The binder covers a largely nonpolar patch on a bacterial hemerythrin-like domain-containing protein, formed by helices and an adjoining loop and bordered by polar side chains. The binder itself is a three-helix minibinder of 64 residues. All structures and binding effects described here are computed, not measured.

Target sequence: MSIKEYLTDEHRECDKLYAKVESLVQEGNWGQAEEAFRAFKDANLLHFKREEDVLFPAFEETTGVVMGPTQVMRMEHAQARDLMDRMEKAIKEKDKKSFLSLGDTFVVLLQQHNMKEEQILYPMCDQHLVADEVIEKMKQL

Starting binder: FPDLTEEEAWPQFFRELDDAMLVLSPEGQDRLIDRLHEVSRRFPVKENRAFALAMIEATREALQ

At the outset, binder helix 1 lays W10, P11, F14, L17 and M21 across the patch, while its D18 forms a salt bridge with target K116. Helix 3 adds F51, M55, A58 and T59 around target I120 and M124. Every substitution below is in the binder, and each design is built on and compared with the current lead, initially this starting sequence.

E6→V + A58→V is predicted to be advantageous. In helix 3, A58 meets only target M124, whereas valine also reaches I120 and P123. In helix 1, V6 rests on target M67, which the glutamate only grazes. Added nonpolar contact at either site could explain the gain, and both substitutions are kept.

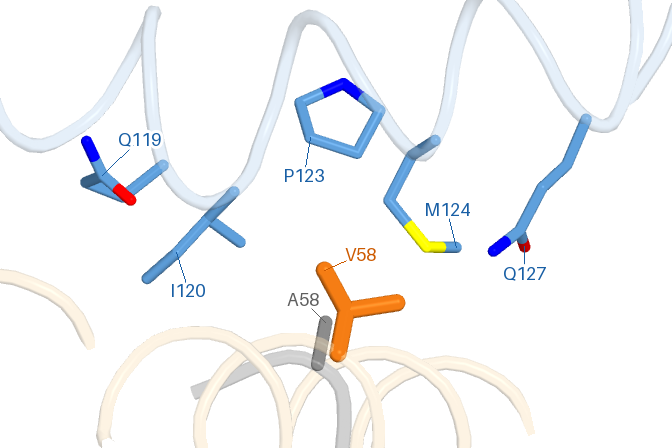
A58→V, with the old side chain gray, the new one orange and target residues, including I120, P123 and M124, blue. In every panel, a dashed line is a polar contact in that particular model; the text follows the consensus of the predictions, so the two can differ.

Q12→E + T59→V leaves computed binding about level, so the current lead stands. Position 12 has no lasting target contact with either side chain. At 59, threonine and the similarly shaped valine both lean on target I120, suggesting that the hydroxyl matters little.

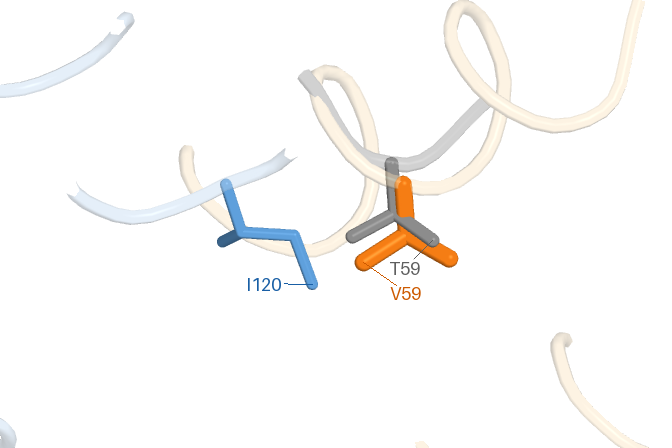
T59→V beside target I120.

With E7→D + F51→Y, computed binding goes down. Y51 gains a hydrogen bond to the backbone of target T63 but gives up phenylalanine's contacts with target F59 and M124. The shorter D7 nearly loses target M67. The new bond apparently does not repay the lost packing.

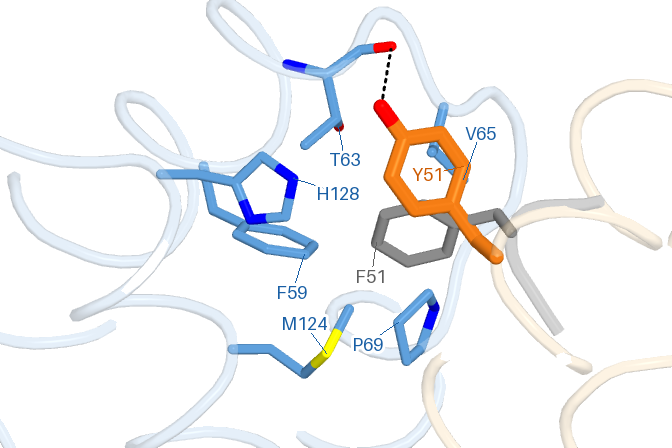
F51→Y among target F59, T63, V65 and M124.

F1→P + G28→A is predicted to stabilize the complex greatly, and this design becomes the current lead. Neither the N-terminal residue nor position 28 in helix 2 holds a target contact, before or after. The binder shifts, however: W10 and F13 reach target I120, and W10 also meets M124, while V6, L17 and D18 each lose a contact. Proline restricts the backbone and alanine favors helices more than glycine does, so the effect may arise through the binder's shape.

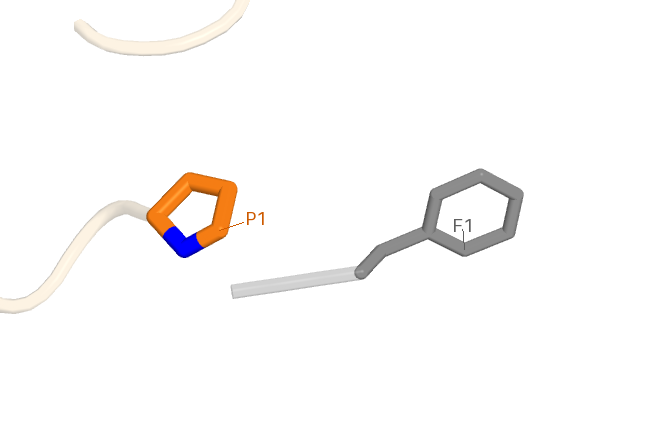
F1→P, with the old binder laid onto the new pose and no target residue near enough to draw.

P1→F + F43→I is predicted to be severely damaging. Neither loop position engages the target, yet the binder moves again, and W10 and F13 lose their recently acquired contacts. Restoring F1 may undo the earlier shift, although I43 could also contribute.

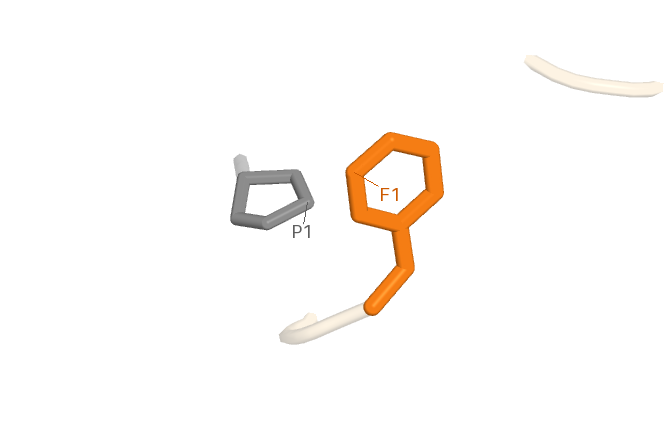
P1→F, with the old binder superposed on the new pose and no target residue in range.

Computed binding falls sharply with F14→Q + N48→Y. The F14 ring spans target P69, V72, M73, K116 and I120, of which glutamine retains only V72 and K116. In helix 3, Y48 preserves the hydrogen bond to the backbone of target M67. Putting a polar amide in the ring's nonpolar site is therefore the likelier cause.

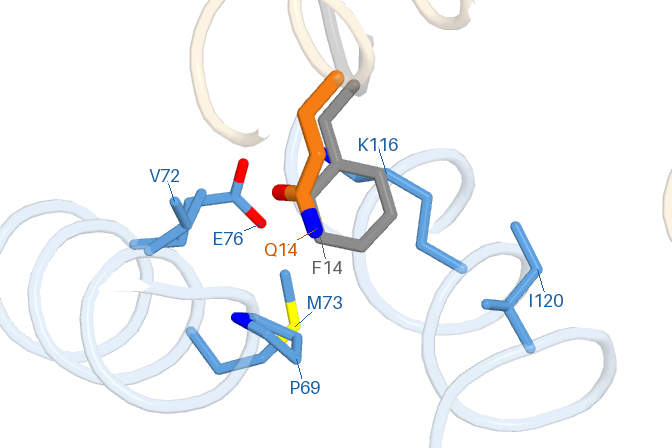
F14→Q amid target P69, V72, M73, K116 and I120.

F14→Q + V45→S is predicted to destabilize the complex severely. The binder cannot be placed reliably, so its new contacts are unknown. Besides removing the F14 ring, this design trades a loop valine lying against target T63 and H128 for a small polar residue, plausibly weakening two sites at once.

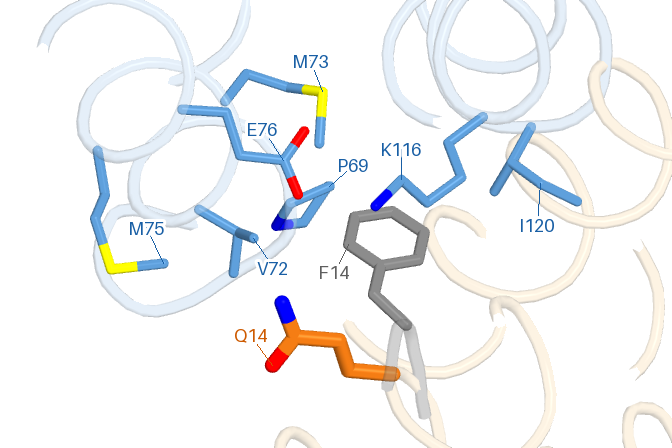
F14→Q laid onto the earlier pose, near target P69, V72, M73 and I120.

For I33→L + F43→R, computed binding goes up, and both substitutions join the current lead. Position 33 in helix 2 touches target Q119 with either side chain, and position 43 stays off the interface. Elsewhere, binder L17 gains target I120 and binder V45 gains target V65. Leucine's preference for helices may help, but the contacts at the substituted sites do not explain the gain.

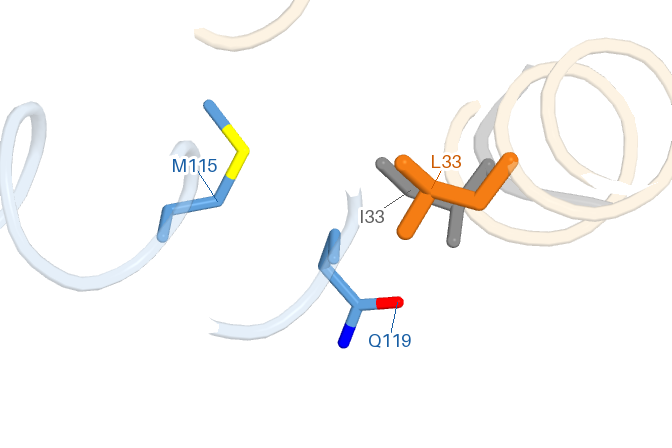
I33→L next to target M115 and Q119.

P11→N + L36→W sends computed binding far down. N11 nearly loses proline's contact with target V72. W36 in helix 2 keeps target I120 and adds M115, but binder N48 loses its hydrogen bond to target M67. The polar residue, the bulky ring or both may unsettle the fit.

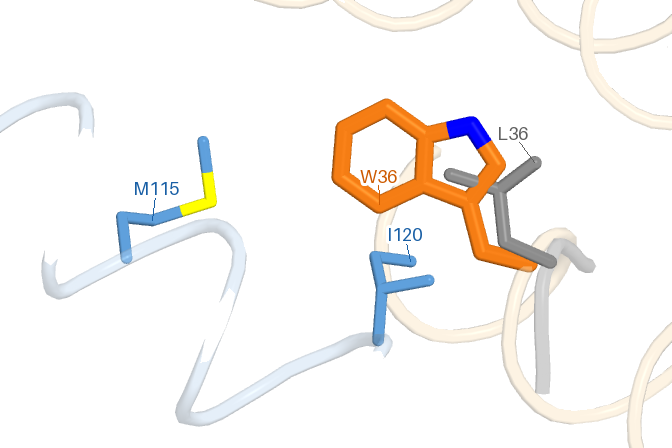
L36→W beside target M115 and I120.

K46→R + N48→S is predicted to be tolerated, with no clear gain, and is not adopted. Loop position 46 only skims the target with either residue. S48 still touches target V65 but lacks the hydrogen bond to M67, which suggests that this bond is dispensable.

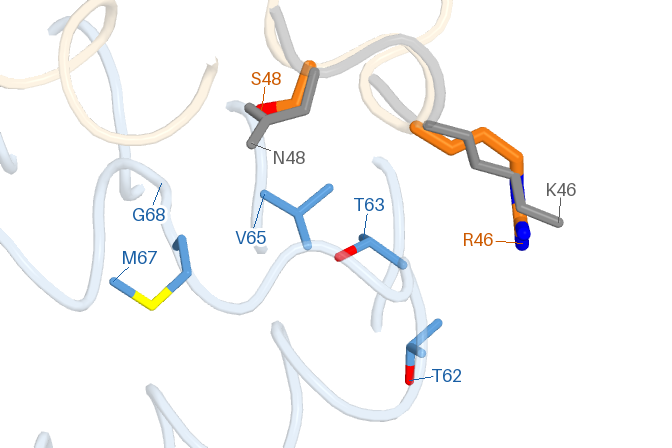
K46→R + N48→S near target T62, T63, V65 and M67.

V6→W + W10→I is predicted to be highly damaging. W6 settles against target M67, but I10 keeps only target G68 and P69, losing I120 and M124. Binder L17 and N48 also shed contacts. A large ring at 10 seems to bridge the two sides of the patch, a role that a tryptophan one turn earlier does not fill.

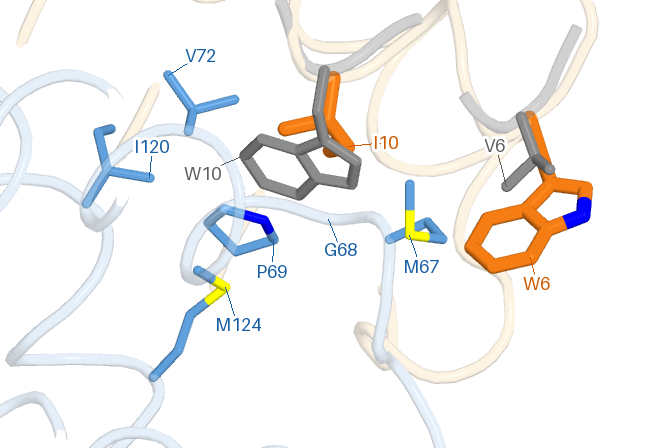
V6→W + W10→I with target M67, G68, P69, I120 and M124.

A steep drop in computed binding follows L17→E + D18→Q. No dependable model of the complex emerges. In the current lead, L17 lies against target M115 and I120, and D18 pairs with target K116. Placing a charge on nonpolar surface and removing the salt bridge could both hurt, despite relieving possible repulsion between D18 and target E76.

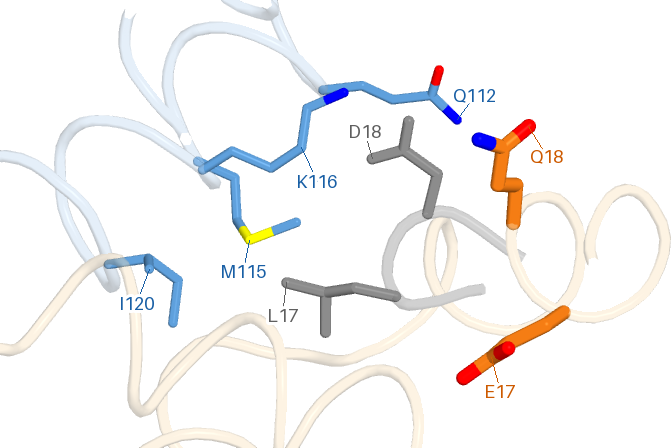
L17→E + D18→Q laid onto the earlier pose, with target Q112, M115, K116 and I120.

L33→S + K46→N is predicted to destabilize the complex. Serine hardly reaches target Q119, where leucine makes contact, while position 46 remains marginal. Lost packing or a less stable helix 2 may be responsible, even though binder S40 gains a hydrogen bond to target Q127.

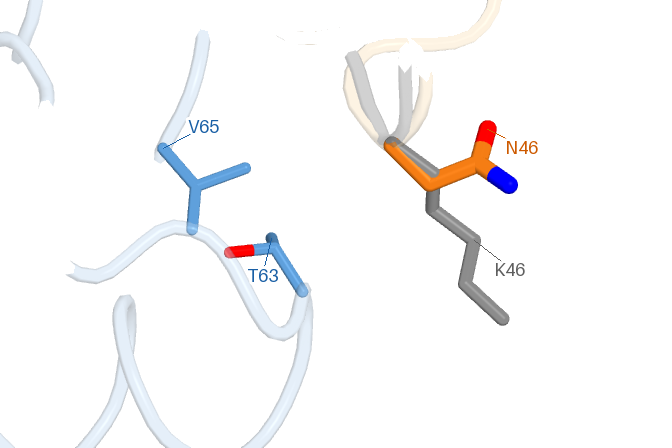
K46→N near target T63 and V65.

Computed binding holds steady with E7→Q + V45→I, and the current lead stays. Q7 still meets target M67, and I45 covers target T63, V65, M124 and H128 just as valine does. Neither the charge at 7 nor an extra carbon at 45 appears important.

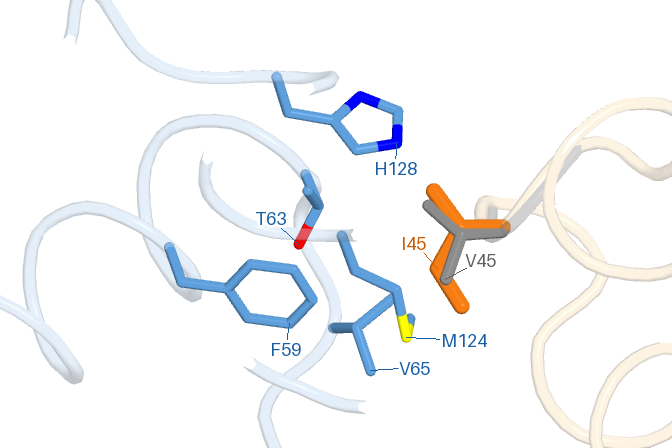
V45→I among target T63, V65, M124 and H128.

F14→I + L36→P is predicted to be very damaging. The binder's placement is too uncertain to assign contacts. Isoleucine is nonpolar but lacks the broad face of F14, while proline replaces a leucine resting on target I120 and may break helix 2. Either could account for the result.

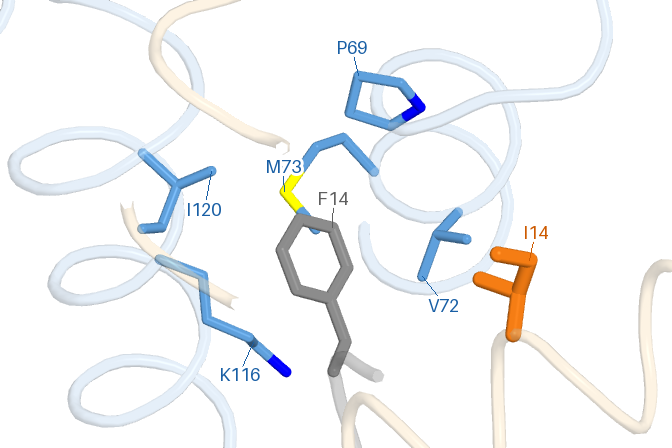
F14→I laid onto the earlier pose, with target P69, V72, M73, K116 and I120.

E7→A + K46→R is predicted to be roughly neutral and is not carried forward. Alanine loses most of glutamate's contact with target M67, and arginine, like lysine, merely brushes target T63 and V65. Both positions seem peripheral.

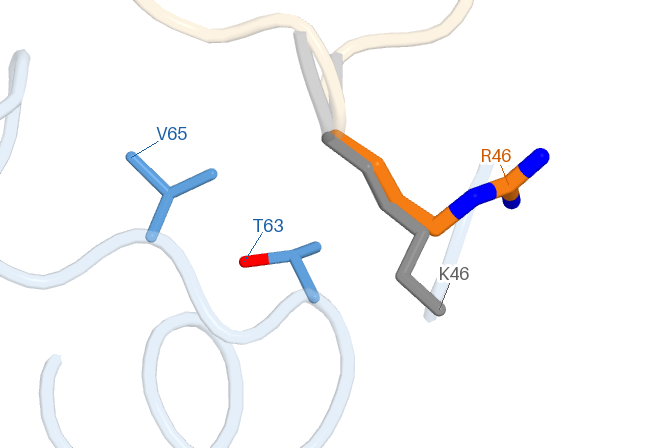
K46→R beside target T63 and V65.

The best design overall carries F1→P + E6→V + G28→A + I33→L + F43→R + A58→V. Its predicted binding is far better than that of the starting binder, and its interface is modelled with confidence.

Final binder: PPDLTVEEAWPQFFRELDDAMLVLSPEAQDRLLDRLHEVSRRRPVKENRAFALAMIEVTREALQ

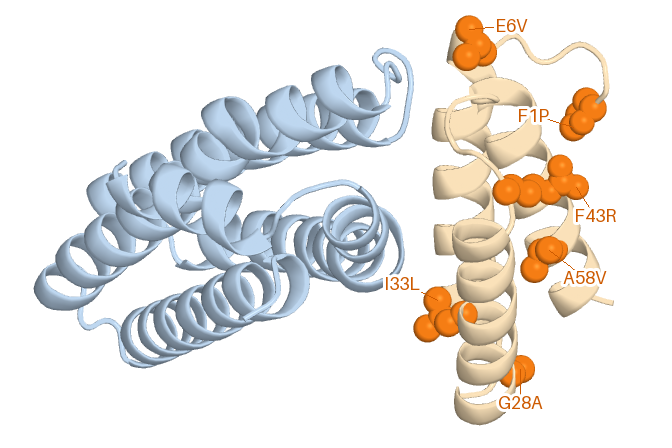
The whole final complex, with the target pale blue, the binder pale orange and side chains that differ from the start as orange spheres.

For this target, the predictions favor a broad nonpolar face on binder helix 1. Large aromatic residues, W10 and F14, each span target P69 and I120, supported by P11, F13, L17 and M21, while acidic D18 pairs with target K116. Around that core, they favor leucines at binder positions 33 and 36, valine or isoleucine at 45, and nonpolar F51 and V58 toward target M124. Away from the interface, P1 with A28 is favored, apparently for the way the binder then sits. Binder positions 7, 12, 46, 48 and 59 each accept at least some variation.

The predictions argue against smaller or polar replacements for the central rings, charge at 17 together with loss of the salt bridge, serine at 33 or 45, and proline or tryptophan at 36. They also discourage trading nonpolar packing for a hydrogen bond. Because the substitutions come in pairs, each preference at a single position remains an inference.